Researcher: The target is a conjugal transfer protein, with this sequence: MATTQLIQRDMGRTMLIVKANGGTVTVEKKAGDSWVVTDTLAKDGGYLLELGSSYTRITPTAGAYFEVTR

The starting nanobody, numbered sequentially along its chain, is: QVQLVESGGGVVQTGDSLMLSCTVSGHISSRYILGWFRQTPRKQREFVAAITGNGELTIYGNSVKGRFTVSRDNAKNMVYLRMNSLKPEDTAVYFCAVSTLKTVLLEDPGDWDYWGQGTQVTVSS

Modeller: All structures and binding effects here are computed estimates that experiments would need to confirm.

Researcher: True or false: the V104L variant is predicted to bind less tightly than the starting design.

Modeller: False; predicted binding is roughly equal. Binder Val104, in the CDR3 loop, makes a backbone-to-backbone hydrogen bond with Leu48 in a target strand. Leucine keeps that bond, which needs no particular side chain. Valine stays.

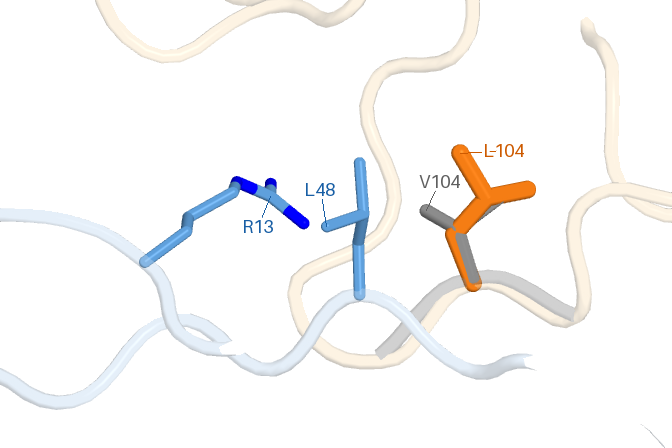
V104L near target Arg13 and Leu48, with the old side chain gray, the new one orange and target residues blue. Throughout, dashed lines are the polar contacts of just the one model drawn; the discussion ignores those that don't recur across predictions.

Researcher: If we make I33V+L105K, do we lose predicted affinity?

Modeller: Yes, it falls sharply. Binder Ile33, in CDR1, rests against target Arg13 and Leu48, while Leu105, in CDR3, lies against target Lys43, Gly45 and Tyr47. The variant has no reliable pose, and this step cannot separate the two mutations.

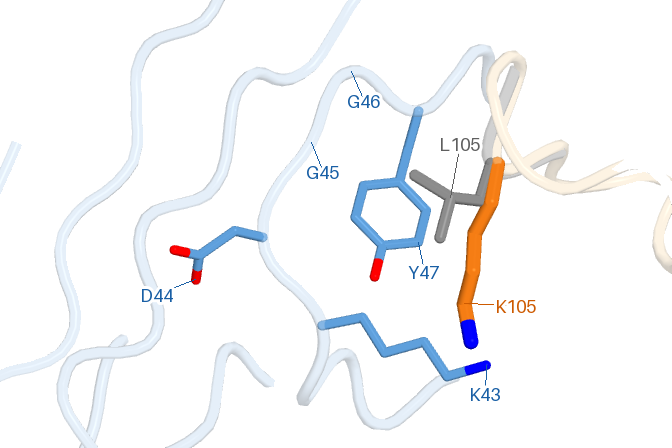
L105K overlaid on the earlier design's pose, beside target Lys43 to Tyr47.

Researcher: Tell me whether L105M leaves predicted binding better or worse.

Modeller: Much worse, with no dependable placement on the target. Methionine is hydrophobic too, but unbranched and more flexible. I infer that the patch around target Gly45 and Tyr47 needs leucine's shape as well as its nonpolar character.

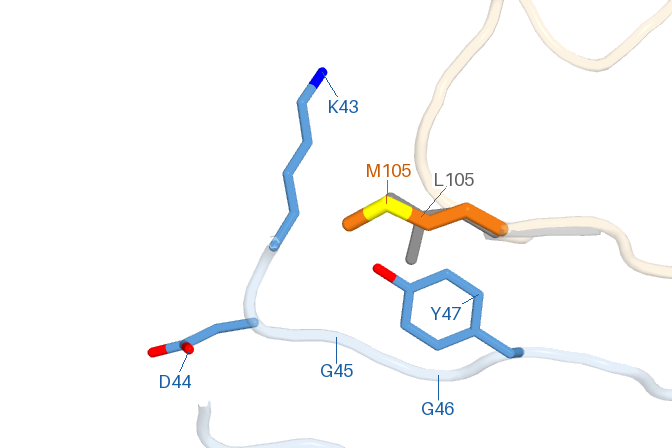
L105M beside target Lys43 to Tyr47.

Researcher: Does R31T+L105K reduce modelled binding?

Modeller: Yes, greatly. Binder Arg31, in CDR1, forms a salt bridge with target Glu50 and a backbone hydrogen bond to target Arg13. Threonine cannot form that bridge, and Lys105 puts a charge where leucine packs. With the pose uncertain, either could be responsible.

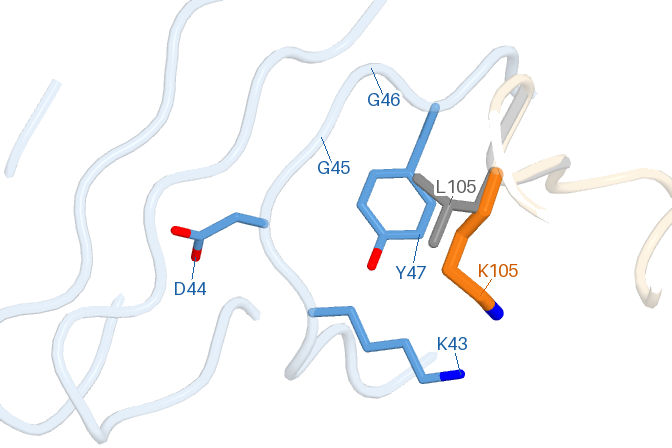
L105K superimposed on the earlier design's pose, near target Lys43 to Tyr47.

Researcher: True or false: V104F+L106V is expected to bind less tightly.

Modeller: True, far less tightly. Binder Leu106, in CDR3, packs against target Met15 and Leu48 and pairs its backbone with Gly46. Valine may be too short there, or Phe104 too bulky, but no trustworthy pose emerges to tell us.

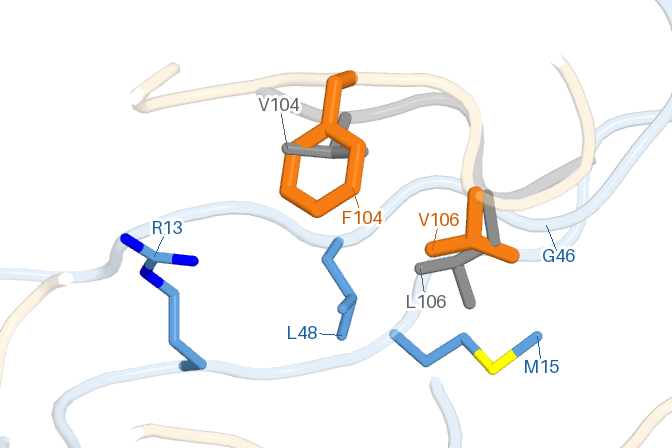
V104F+L106V with target Arg13, Met15, Gly46 and Leu48.

Researcher: If we make I33V alone, do we lose predicted affinity?

Modeller: No, we gain it. Valine touches target Arg13 and Leu48 just as isoleucine does, so the contacts don't explain the gain, though a smaller branched residue may fit more comfortably. This suggests that L105K caused the loss when the two were paired. I33V is now the best design so far, and we build on it.

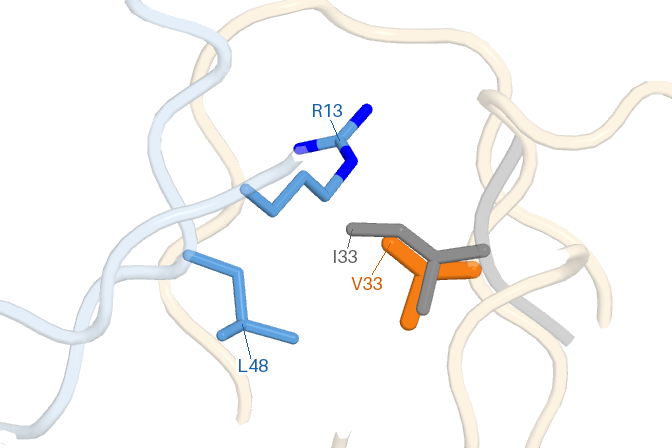
I33V with target Arg13 and Leu48.

Researcher: Tell me whether L101I+L105V+L106Y makes modelled binding better or worse than the best design so far.

Modeller: Far worse. Binder Leu101, in CDR3, has a backbone hydrogen bond to target Arg13, and the other two leucines provide side-chain packing. Shrinking one of those and enlarging the other could spoil the fit, but the variant cannot be placed reliably.

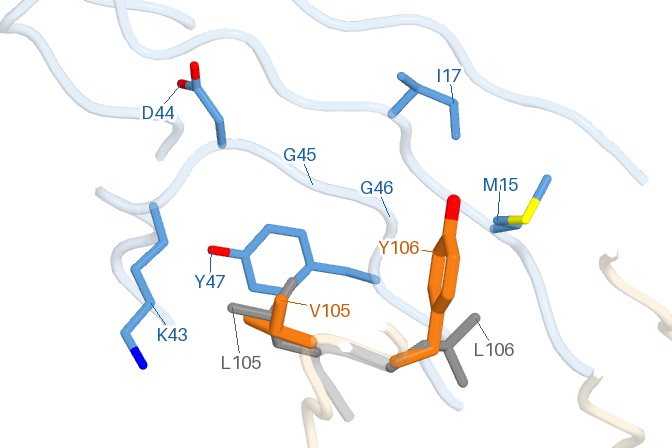
L105V+L106Y near target Met15, Ile17 and Lys43 to Tyr47.

Researcher: Does E56W+V104W reduce predicted binding?

Modeller: Yes, severely, and the pose is unresolved. Binder Glu56, in CDR2, has no steady target contact in this design, whereas Val104 bonds to the backbone of target Leu48. Tryptophan might crowd that pairing, although neither mutation is isolated.

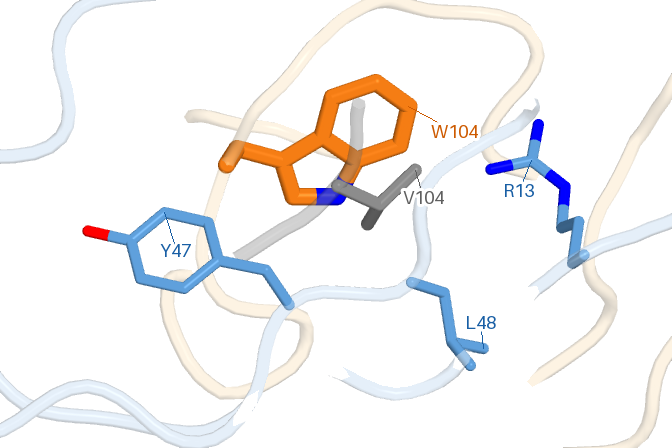
V104W laid onto the earlier design's pose, with target Arg13, Tyr47 and Leu48.

Researcher: True or false: L57Y+L101V+L105Q is predicted to bind less tightly.

Modeller: True, by a wide margin. Binder Leu57, in CDR2, leans on target Arg13. The variant puts a ring there, shortens residue 101 and makes residue 105 polar. Losing Leu105 might be enough, but there is no credible pose to inspect.

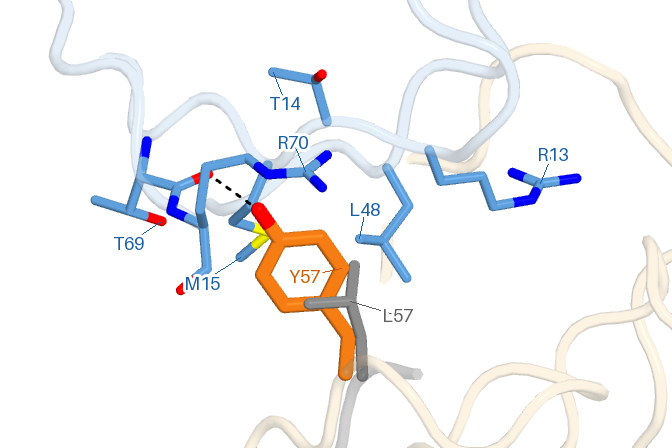
L57Y with target Arg13 to Met15, Leu48, Thr69 and Arg70.

Researcher: If we make K102E+V104W, do we lose modelled affinity?

Modeller: Yes, a great deal. Binder Lys102, in CDR3, hydrogen-bonds through its backbone to target Arg13 and Glu50, and also packs against Glu50. Glutamate could be repelled there, and Trp104 again adds bulk. Both are inferences, since the pose is uncertain.

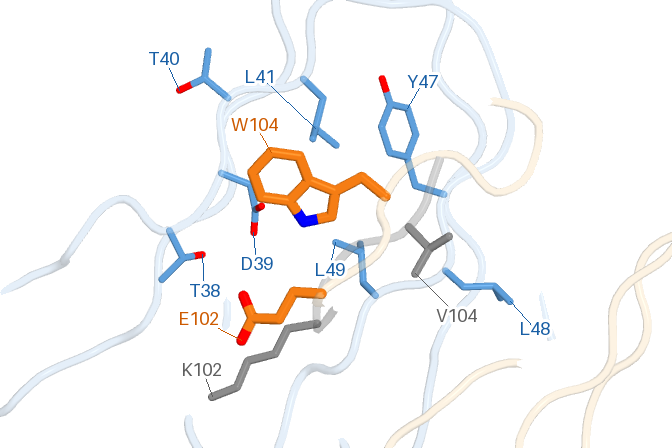
K102E+V104W overlaid on the earlier design's pose, near target Thr38 to Leu41 and Tyr47 to Leu49.

Researcher: Tell me whether V33W+L57F+L101T leaves predicted binding better or worse.

Modeller: Much worse, without a settled pose. All three original binder residues contact target Arg13, so two new rings might overfill the space around it. I cannot exclude a cost from Thr101.

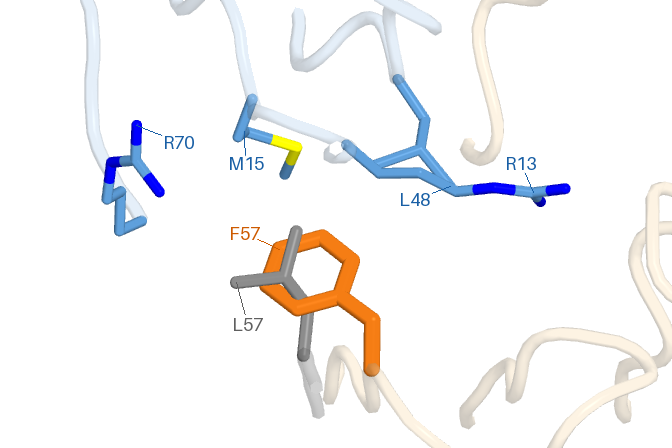
L57F with target Arg13, Met15, Leu48 and Arg70.

Researcher: Does R31Y+L101W reduce expected binding?

Modeller: Yes, heavily. Both original binder residues make backbone hydrogen bonds to target Arg13, and tyrosine gives up the salt bridge to target Glu50. Large rings may disturb that close approach, but the model offers no reliable arrangement.

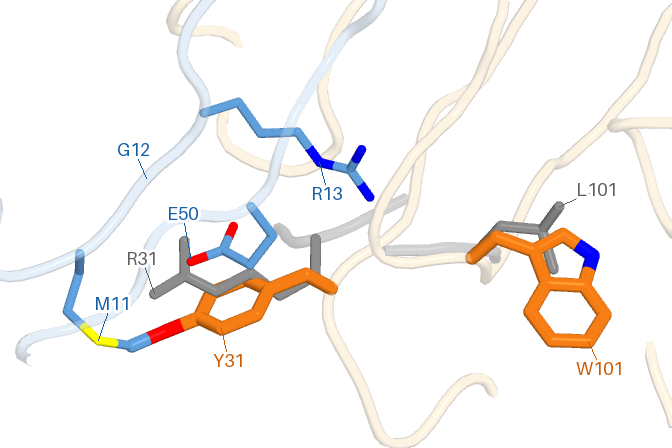
R31Y+L101W near target Met11, Gly12, Arg13 and Glu50.

Researcher: True or false: I59L+L105N+D108E is predicted to bind less tightly.

Modeller: True, far less. Binder Ile59, in CDR2, packs against target Met15 and Leu48, and Asp108, in CDR3, forms a salt bridge with target Lys43. Their replacements are conservative, so I suspect the polar Asn105 most, with no firm pose to confirm it.

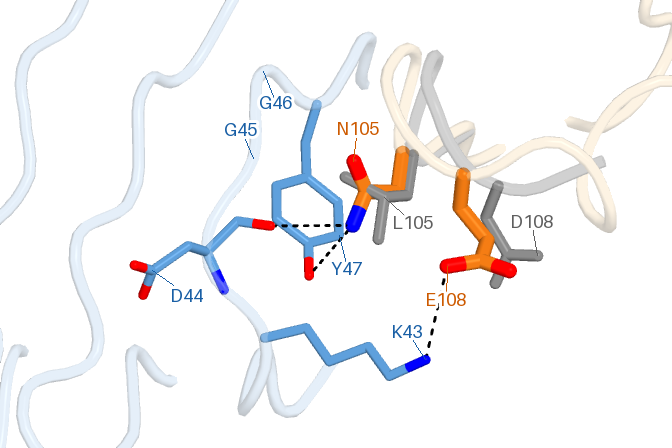
L105N+D108E beside target Lys43 to Tyr47.

Researcher: If we make R31T+L57M, do we lose predicted affinity?

Modeller: No, we gain it. Binder Thr31 trades the salt bridge with target Glu50 for a hydrogen bond, keeping its packing there and its backbone bond to Arg13. Binder Met57 reaches target Leu48 and Arg70 as well as Arg13, perhaps because its flexible chain follows the surface better. Neither earns the credit alone, but both carry forward into the new best design so far.

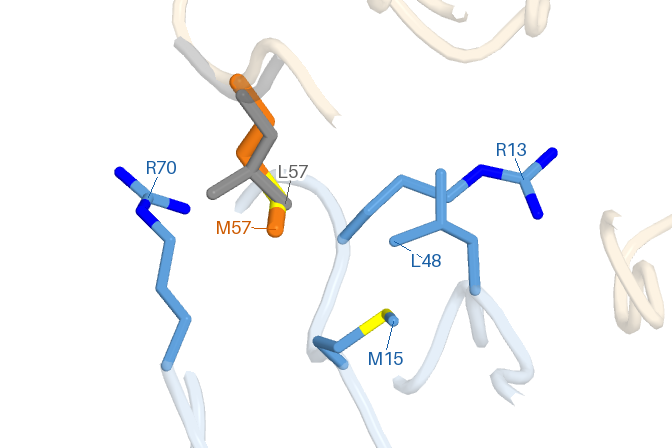
L57M with target Arg13, Met15, Leu48 and Arg70.

Researcher: Tell me whether K102R+L105K makes modelled binding better or worse.

Modeller: Far worse. Binder Arg102 keeps lysine's contacts but comes close to the like-charged target Lys29. Binder Lys105 still touches target Lys43 and Tyr47 and gains a hydrogen bond to the backbone of Asp44, but loses its packing on Gly45. The salt bridge between binder Asp108 and target Lys43 also disappears.

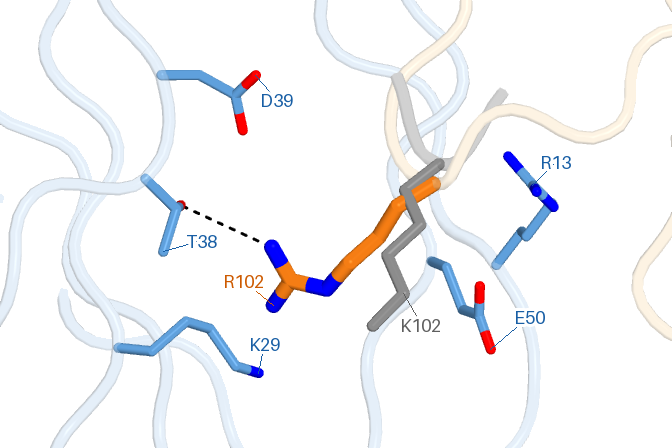
K102R with target Arg13, Lys29, Thr38, Asp39 and Glu50.

Researcher: Does L105K alone reduce predicted binding?

Modeller: Yes, sharply. The same changes recur: the bond to target Asp44 forms, while the Gly45 packing and binder Asp108's salt bridge are lost. A new hydrogen bond apparently cannot make up for leucine's fit, and a positive charge beside target Lys43 may add to the cost.

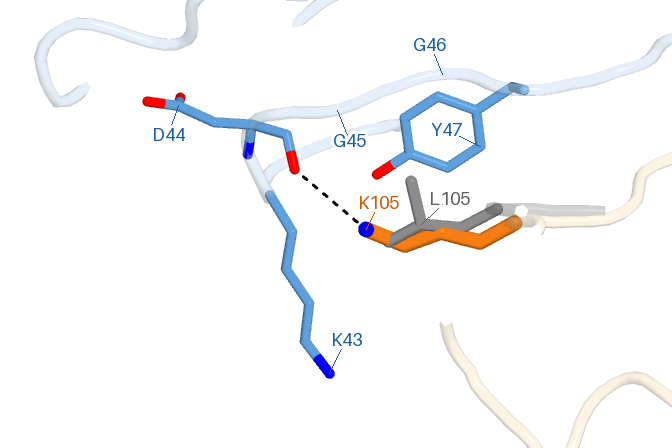
L105K beside target Lys43 to Tyr47.

Researcher: True or false: K102R alone is expected to bind less tightly.

Modeller: False; expected binding is about equal. Arginine preserves the backbone bonds to target Arg13 and Glu50 and the packing on Glu50, this time without approaching Lys29. Either long, positive side chain seems acceptable, which points to L105K as the problem in their pairing. Lysine stays.

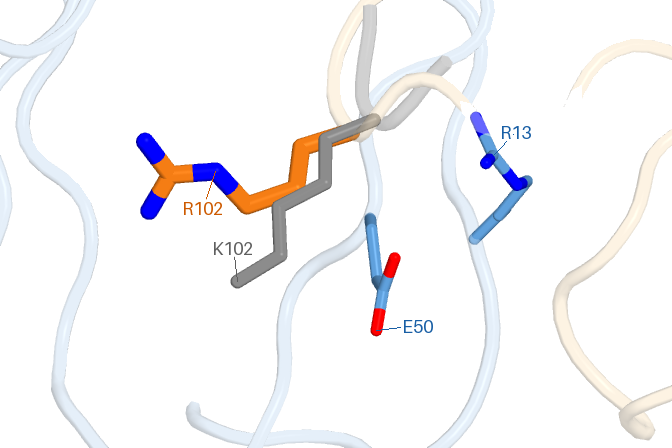
K102R with target Arg13 and Glu50.

Researcher: If we make T100I, do we lose predicted affinity?

Modeller: Yes, it falls. Neither threonine nor isoleucine at this CDR3 position touches the target steadily, so the contacts don't explain it. An effect on the loop's shape is possible.

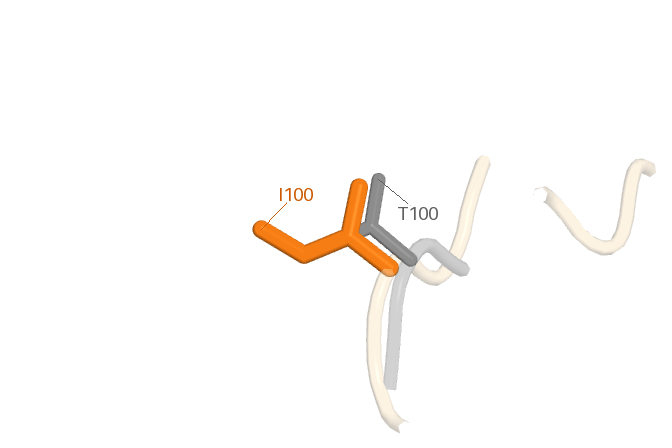
T100I, with no target residue close enough to be drawn.

Researcher: Tell me whether Y32D+E56R+T100I leaves predicted binding better or worse.

Modeller: Better. None of the new side chains contacts the target steadily, and the salt bridge that binder Glu56 makes with target Arg70 in the best design so far is lost. However, binder Thr31 now packs against target Gly12, and binder Lys102 gains a salt bridge with target Glu50, suggesting an indirect adjustment of the loops. Since T100I alone is unfavorable, the gain presumably needs Y32D in CDR1, E56R or both. All three are kept.

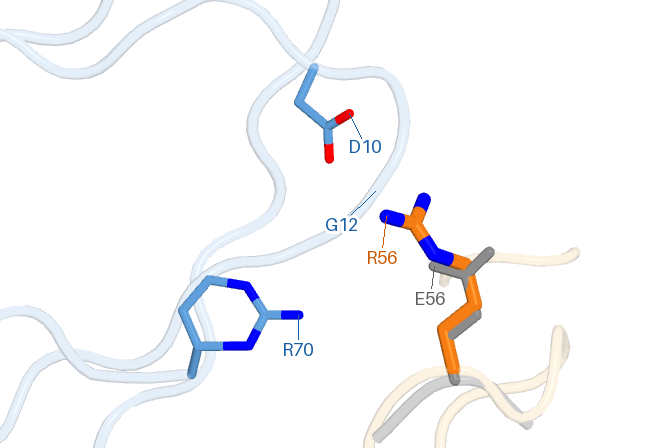
E56R with target Asp10, Gly12 and Arg70.

Researcher: Which design is best overall?

Modeller: That one, carrying R31T+Y32D+I33V+E56R+L57M+T100I, is predicted to bind far better than the starting design, with a confidently modelled interface. Its sequence is: QVQLVESGGGVVQTGDSLMLSCTVSGHISSTDVLGWFRQTPRKQREFVAAITGNGRMTIYGNSVKGRFTVSRDNAKNMVYLRMNSLKPEDTAVYFCAVSILKTVLLEDPGDWDYWGQGTQVTVSS

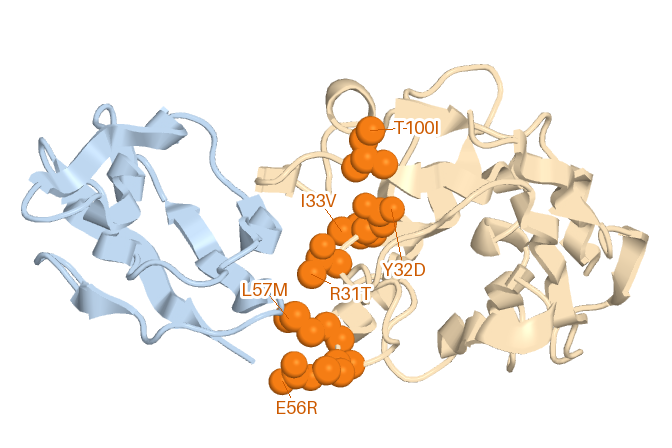
The whole final complex, with the target pale blue, the binder pale orange and side chains that differ from the start as orange spheres.

Researcher: What does this target want from a binder?

Modeller: The predictions favor a CDR3 that runs along the target's strand, with binder residues 102, 104 and 106 pairing their backbones with target Glu50, Leu48 and Gly46. Binder Leu105 is the clearest side-chain preference, since every variant replacing it fares far worse, including methionine and lysine alone. Position 104 accepts valine or leucine, and 102 lysine or arginine. The modelled interface also retains binder Leu101's backbone bond to target Arg13, Thr103's hydrogen bond to target Asp39, Leu106 against target Met15 and Leu48, and Asp108 paired with target Lys43, though none is tested singly.

Around target Arg13 and Leu48, the predictions favor nonaromatic hydrophobic residues, namely binder Val33, Met57 and Ile59, with Thr31 beside target Glu50. They argue against replacing Leu105 and against T100I on its own. Reversing the charge at 102 or adding aromatic rings at the interface also looks risky, though that evidence comes only from combined mutations.